Interface mutations in a nanobody modelled against a TipAS domain

The starting design was a 115-residue nanobody that sat against a largely helical surface of a bacterial TipAS antibiotic-recognition domain-containing protein, touching it with all three CDR loops. Every structure was computed, and each verdict on binding was a prediction drawn from the modelled interface, not a measurement.

Target sequence: MHKLSKEYLAECVQALDIEQTDSLSSTDNWAHVNKTLVHQDWDILYKKLAEYVDETAVNNESVQALMKEHFEIACRFYIPSKKAYIGMAIFYNQNEDMKKFHNSYHPAMVEYLGDAIVYYADNNL

Starting nanobody sequence: QLQLVESGGGLVQAGGSMRLSCAASRNIIDYEVGWHRQAPGKQRELVAKIYNDDIYYADSVKGRFTISRDNTKNTVYLQMNSLKVEDTAVYYCAAAILMENIAYWGQGTQVTVSS

Here is the predicted structure of the unmutated complex.
Amino acid sequence: MHKLSKEYLAECVQALDIEQTDSLSSTDNWAHVNKTLVHQDWDILYKKLAEYVDETAVNNESVQALMKEHFEIACRFYIPSKKAYIGMAIFYNQNEDMKKFHNSYHPAMVEYLGDAIVYYADNNL
Amino acid sequence: QLQLVESGGGLVQAGGSMRLSCAASRNIIDYEVGWHRQAPGKQRELVAKIYNDDIYYADSVKGRFTISRDNTKNTVYLQMNSLKVEDTAVYYCAAAILMENIAYWGQGTQVTVSS
């Protein structure tokens, strides 16, 4: 994420805000989502991802297979655009609660996950 | 740690009005903020919530309650009009991160509506 321009980062944050707001309005506040299952599935995924953080580049095939799963879990809410999915990475890295939460799996998790999201979005969305 | 402090509760006659405030210890622009209430012997229920321009009201309060946000004061308000005895409850403020299971709760403020 260090290489992205400030303008592009702002566009990604805006895309996230617009798309989340629109999806809440159109779906009766995500009434279709089982958040308990979402977070169980993300927990399993984050435990697997943590094993790659120290020694494995984010473009690794196994890491990107986990990122496909991460994206598919997010899609249970709504289908994020490329910019909105990158916006999630930005939010995770800037919000103190999200940093603390993700880094509980590995101390460098939030930065690693953010870079993995950007790579996935750039190559698949 | 995000802290939320509710204020503005008290005793009010039926048909009256009351404004609740939820003051946050830091910026809450990224959070969905809501009011919940719990009457004795009942389950806690969502009353209203706000995220950016998206506002939700429970059917029982539509047209009578208005939620609003002042980001310069890190405060969310609940304006309650045409109050009924059944609105009597402890009102709790909650701030949650969308898509996540992270939420902060205030300690609550009592609202009592007398006939």

Residues were numbered sequentially along each chain, not by an antibody convention. In the binder's CDR3, Ile97 lay against target Phe91, Asp97 and Met98, Leu98 against target Gln20, Leu24 and Trp30, and Met99 against target Trp30, Ala74 and Phe77. Binder Arg26, Tyr31 and Tyr104 converged on target Asp97, while CDR2 hydrogen-bonded along the target helix from Asp17 to Ser25. Each candidate carried binder mutations made on the best design so far, called the parent, and was compared with it.

The first candidate was D54S+N101D+Y104E. In the parent, Asp54 hydrogen-bonded to target Ser25, Asn101 rested on target His39, and Tyr104 hydrogen-bonded to target Asp97. The prediction was essentially unchanged, and the parent was kept. Ser54 only grazed the target and Glu104 made no lasting contact, but Asp101 gained a backbone hydrogen bond to target His39. Losses and gains may have cancelled.

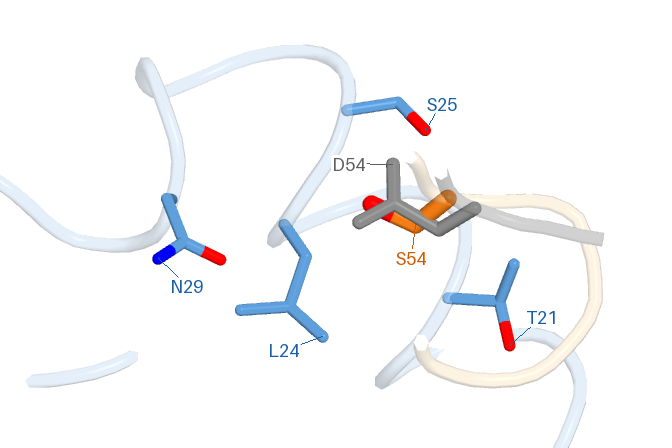
D54S is shown near target Thr21, Leu24 and Ser25, with the old side chain in gray, the new one in orange and target residues in blue. In every panel, a dashed line is a polar contact in that particular model; the text follows the consensus of the predictions, so the two can differ.

E100G removed a CDR3 side chain that lay against target His39 and Met98, at a position whose backbone hydrogen-bonded to target Lys35. The calculation strongly disfavored it. No reliable pose emerged, so the cause could only be inferred: glycine gives up side-chain packing and may also have loosened the loop.

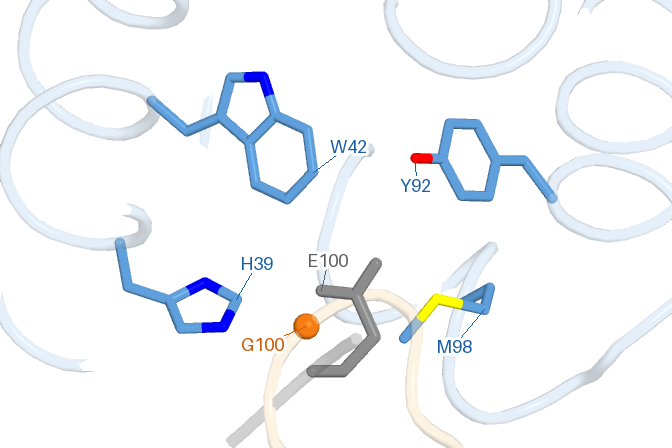
E100G is laid onto the parent's pose beside target His39, Trp42, Tyr92 and Met98.

N101S shortened the neighboring binder residue, which rested on target His39. This candidate came out ahead in the prediction and became the parent. Ser101 kept that contact and added a backbone hydrogen bond to the same histidine. Binder Met99 now reached target Met88 and binder Glu100 hydrogen-bonded to target Tyr92, although hydrogen bonds to target Asn95 and Thr21 were lost. The smaller side chain probably let CDR3 settle more closely.

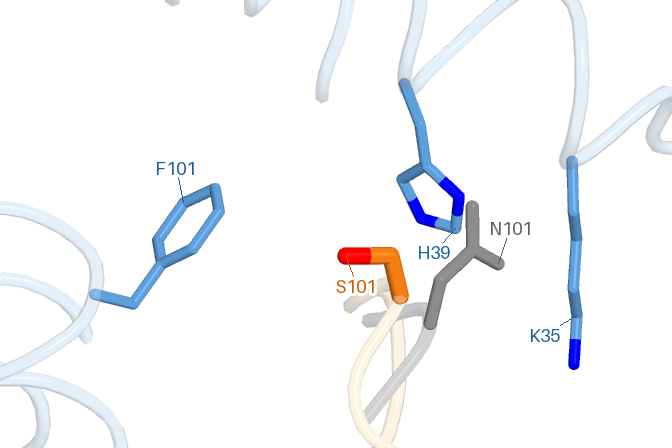
N101S is shown with target Lys35, His39 and Phe101.

A96E placed an acid at a CDR3 position where alanine had no persistent contact with the target. Predicted binding stayed about level, and the mutation was not retained. Glu96 found no steady partner either, which was consistent with the result, though binder Asn52 regained its hydrogen bond to target Thr21.

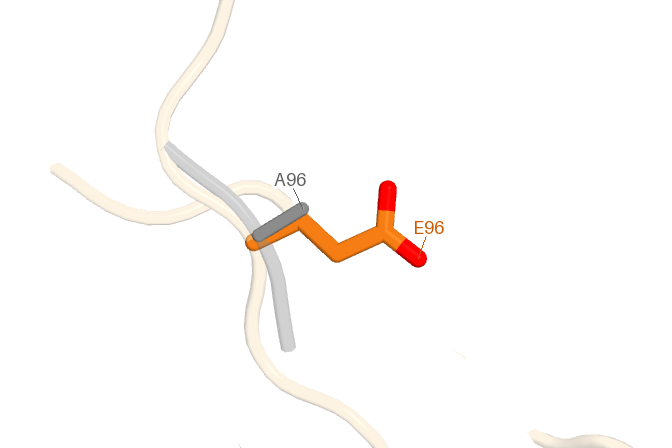
A96E is shown with no target residue close enough to be drawn.

D54K reversed the charge of a CDR2 residue that touched target Leu24 and hydrogen-bonded to target Ser25. The calculation showed no real preference, so the parent stood. Lys54 leaned on target Thr21 instead, and binder Asp30 gained a hydrogen bond to target Asn95. Neither the negative charge nor the original hydrogen bond appeared essential.

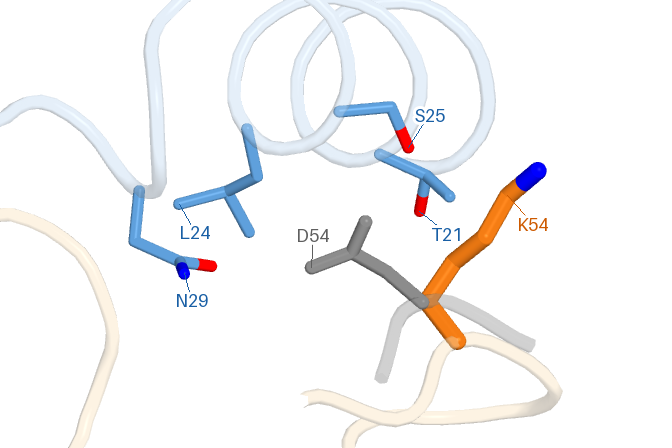
D54K is shown beside target Thr21, Leu24, Ser25 and Asn29.

R26Q+N52E+S101T altered all three loops. Arg26 had formed a salt bridge with target Asp97, Asn52 had brushed target Asp17 and Thr21, and Ser101 had sat against target His39. The combination was predicted to diminish binding sharply, and it yielded no dependable pose. Loss of the salt bridge, a new acid near target Asp17 and a branched side chain at binder position 101 were all plausible causes, but could not be separated.

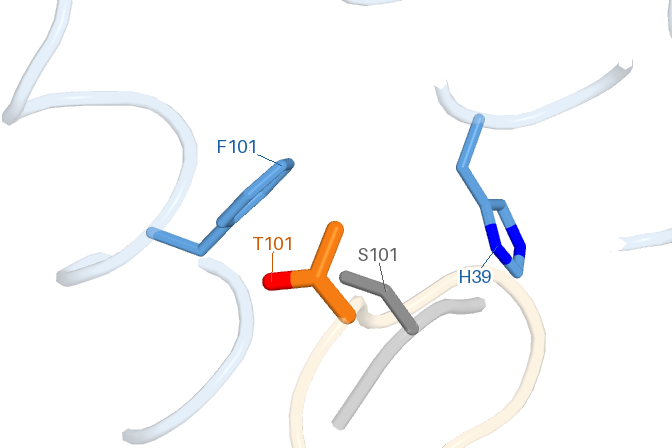
S101T is laid onto the parent's pose near target His39 and Phe101.

In Y31N+Y56N+I97L, the residues replaced were Tyr31, which hydrogen-bonded to target Asp97, Tyr56, which lay on target Asn29, and Ile97, which nestled against target Phe91 and Met98. This candidate came out far behind in the prediction and could not be placed with confidence. Removing two aromatic rings while reshaping a hydrophobic contact may have spoiled the fit, although no single mutation could be blamed.

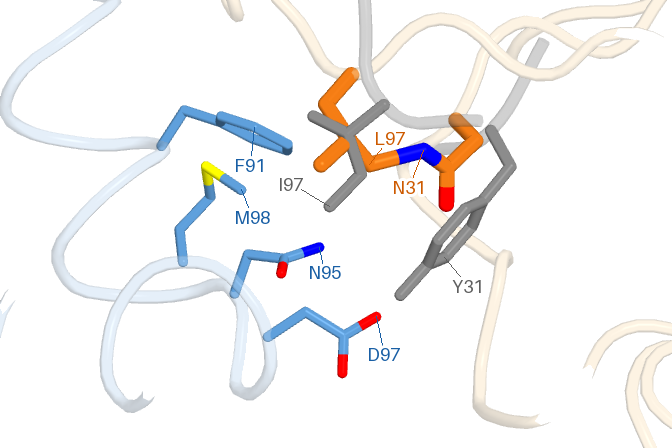
I97L and Y31N are shown with target Phe91, Asn95, Asp97 and Met98.

S101H put a ring in place of the serine that touched target His39 and bonded to it through the backbone. It was disfavored by the calculation. His101 still contacted the target histidine, but the hydrogen bond disappeared, as did the packing of binder Glu100 against target Tyr92. The added bulk seemed to undo part of the closer seating that serine had allowed.

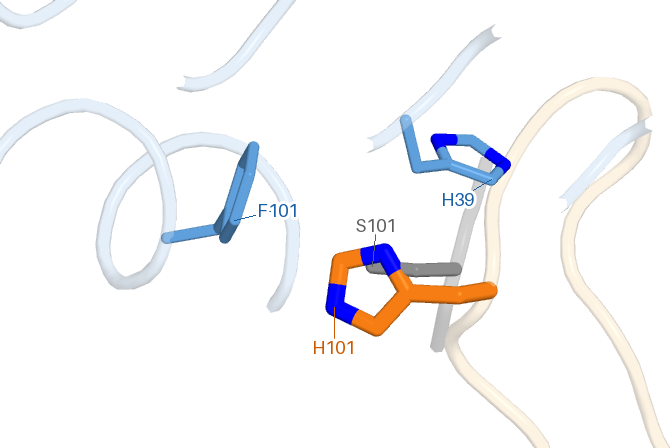
S101H is shown next to target His39 and Phe101.

S101W replaced the same serine, beside target His39, with tryptophan. Predicted binding diminished greatly, and no trustworthy pose was obtained. Taken with the asparagine and histidine variants, this suggested that space at the position was limited.

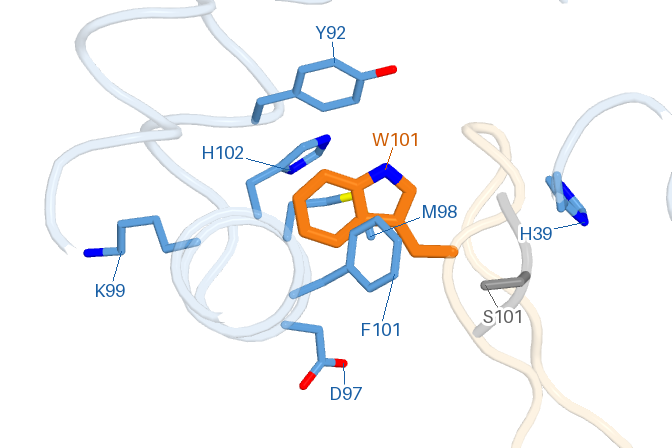
S101W is laid onto the parent's pose among target residues including His39, Tyr92, Met98 and Phe101.

D54A trimmed the aspartate that contacted target Leu24 and Ser25 to a methyl group. The mutation was predicted to boost binding and was carried forward. Ala54 kept the contact with target Leu24, while binder Asn52 hydrogen-bonded to target Thr21 and binder Tyr56 extended to target Asp28. A small nonpolar group probably suited the leucine surface better than charged aspartate or lysine, which are costly to strip of water.

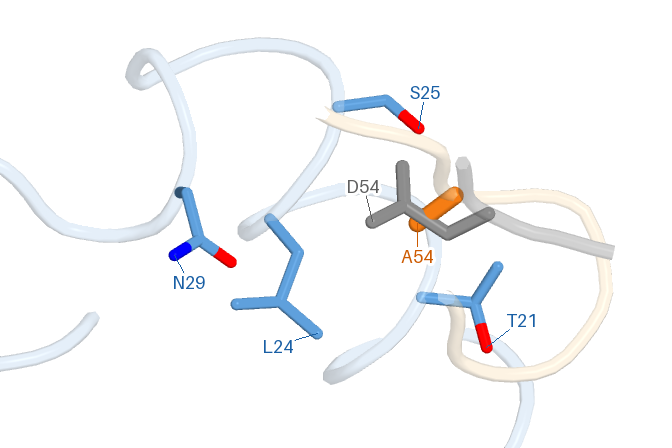
D54A is shown beside target Thr21, Leu24, Ser25 and Asn29.

M99F changed the CDR3 methionine lodged among target Trp30, Ala74, Phe77 and Met88. The calculation disfavored it by a wide margin. Phe99 kept the backbone hydrogen bond to target His39 and reached target Gln20, Trp42 and Tyr78, but lost target Ala74, and binder Glu100 no longer lay against target Tyr92. These contacts did not readily explain so large a drop. A rigid ring may have fitted the pocket less well than flexible methionine, despite touching more of it.

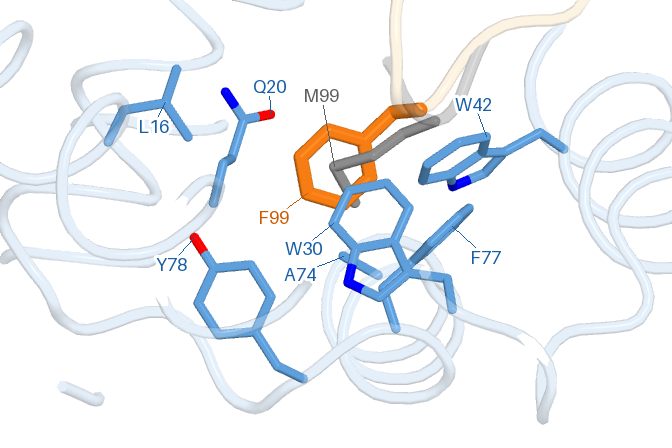
M99F is shown among target residues including Trp30, Trp42, Ala74, Phe77 and Tyr78.

Y31F+A54P+Y56W involved Tyr31, hydrogen-bonded to target Asp97, Ala54, in contact with target Leu24, and Tyr56, lying across target Asp28 and Asn29. The candidate came out behind its parent in the prediction. Trp56 added a hydrogen bond to target Asp28, but Phe31, lacking the hydroxyl, scarcely reached target Asp97. Pro54 had no stable contact, and binder Tyr51 came away from target Leu24. Together, the losses apparently outweighed the gains.

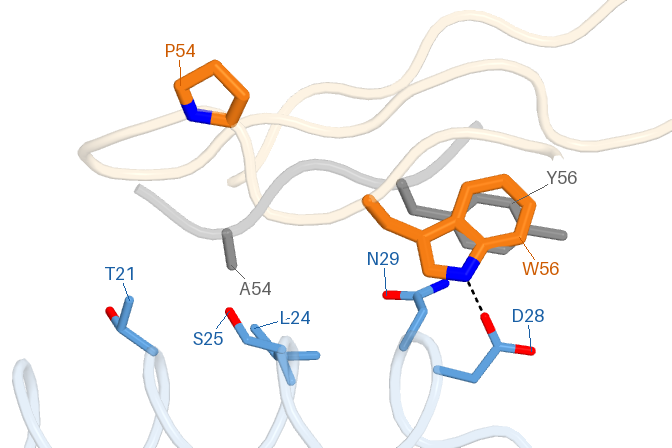
Y56W and A54P are shown with target Thr21, Leu24, Ser25, Asp28 and Asn29.

I97E introduced a carboxylate where isoleucine met target Phe91 and Met98. It was heavily disfavored by the calculation. Glu97 still touched both residues, but its charge lay close to that of target Asp97, which also lost its contact with binder Ile102. Repulsion and the burial of an acid on a hydrophobic patch were the likely penalties.

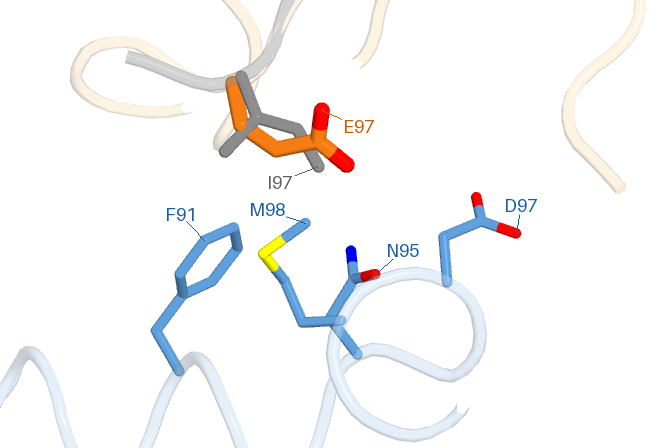
I97E is shown with target Phe91, Asn95, Asp97 and Met98.

R26L+S101R+Y104L replaced Arg26 and Tyr104, both polar partners of target Asp97, along with the serine at target His39. In the prediction it fell far behind, with no convincing pose. Leucine side chains could supply neither a salt bridge nor a hydrogen bond, and arginine was probably too large for binder position 101, but the share of each remained unknown.

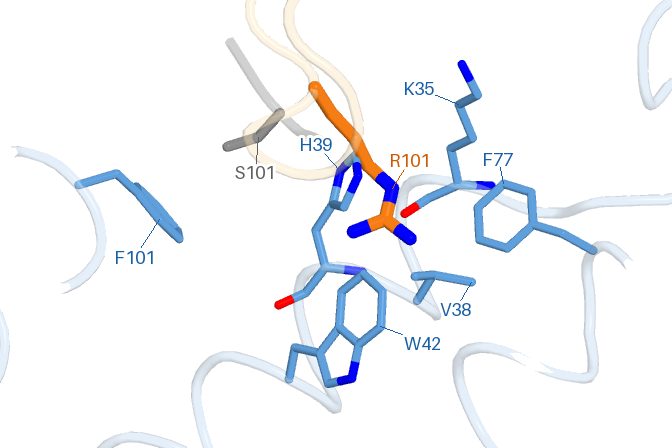
S101R is laid onto the parent's pose near target residues including Lys35, His39, Trp42 and Phe101.

Y56S+I97Q+M99V changed the tyrosine on target Asp28 and Asn29, the isoleucine on target Phe91 and Met98, and the methionine in the pocket around target Trp30 and Phe77. These mutations were predicted to diminish binding severely, and the pose was uncertain. Serine and valine shortened the reach of their positions while glutamine made a hydrophobic one polar, so a broad loss of packing was a reasonable inference.

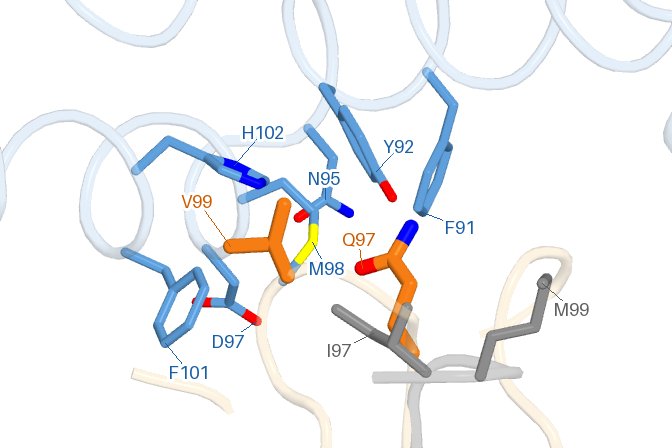
M99V and I97Q are laid onto the parent's pose near target residues including Phe91, Tyr92, Asp97 and Met98.

E32Q+A96E+A103E altered Glu32 in CDR1, which only skimmed target Leu24 and Asn29, and two CDR3 alanines without steady target contacts. The calculation favored this candidate, and it replaced the parent. Gln32 hydrogen-bonded to target Asn29 and Glu96 formed a salt bridge with target Lys35. Glu103 found no partner, and binder Ser101 lost its backbone hydrogen bond to target His39. Because A96E alone had been neutral in an earlier parent, its salt bridge seemed to depend on context, perhaps on removal of the negative charge at binder position 32. The gain could be assigned only to the set.

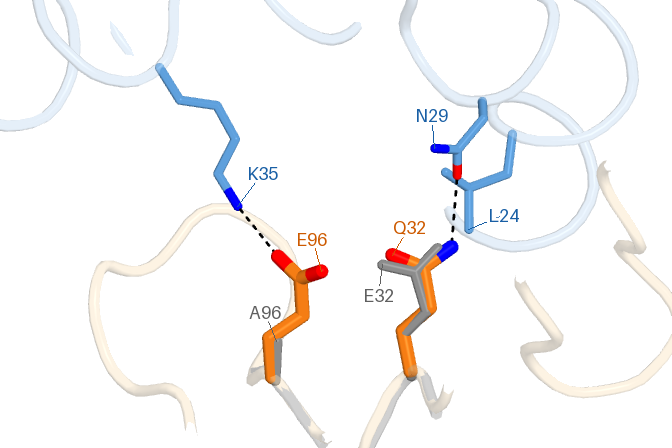
E32Q and A96E are shown with target Leu24, Asn29 and Lys35.

This last candidate was the best overall. It carried E32Q+D54A+A96E+N101S+A103E relative to the starting design, came out far ahead of it in the prediction, and had a confidently modelled interface.

Final nanobody sequence: QLQLVESGGGLVQAGGSMRLSCAASRNIIDYQVGWHRQAPGKQRELVAKIYNDAIYYADSVKGRFTISRDNTKNTVYLQMNSLKVEDTAVYYCAAEILMESIEYWGQGTQVTVSS

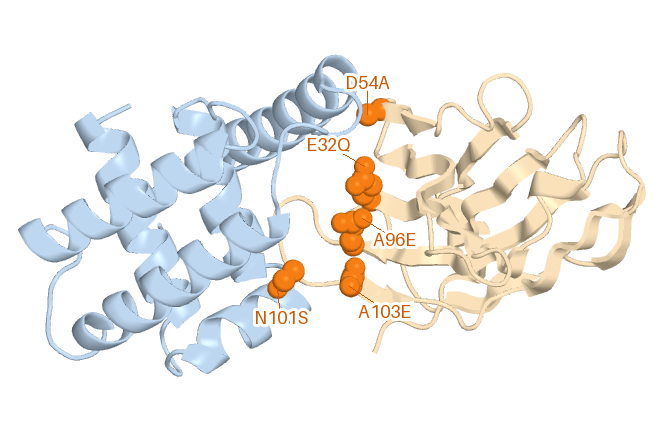
The whole final complex is shown with the target in pale blue, the binder in pale orange and the side chains that differ from the start as orange spheres.

Overall, the predictions favored a binder anchored by CDR3. That meant a hydrophobic isoleucine at position 97 against target Phe91 and Met98, a flexible methionine at 99 in the pocket of target Trp30, Ala74, Phe77 and Met88, a glutamate at 100 reaching target Tyr92, and a small serine at 101 beside target His39. Binder Leu98 stayed on target Gln20, Leu24 and Trp30 but was never varied. Around this core, the favored design kept binder Arg26, Tyr31 and Tyr104 as polar partners for target Asp97, and binder Tyr56 on target Asp28 and Asn29. These were changed only in combinations, one of which lost Tyr104 at no net predicted cost. At the edges, the calculation preferred alanine at binder position 54 beside target Leu24 and, as part of one set, glutamine at 32 for target Asn29 and glutamate at 96 for target Lys35. It disfavored an acid at binder position 97, phenylalanine at 99, glycine at 100, bulky side chains at 101, and combinations that removed the charge of binder Arg26 or the hydroxyl of binder Tyr31.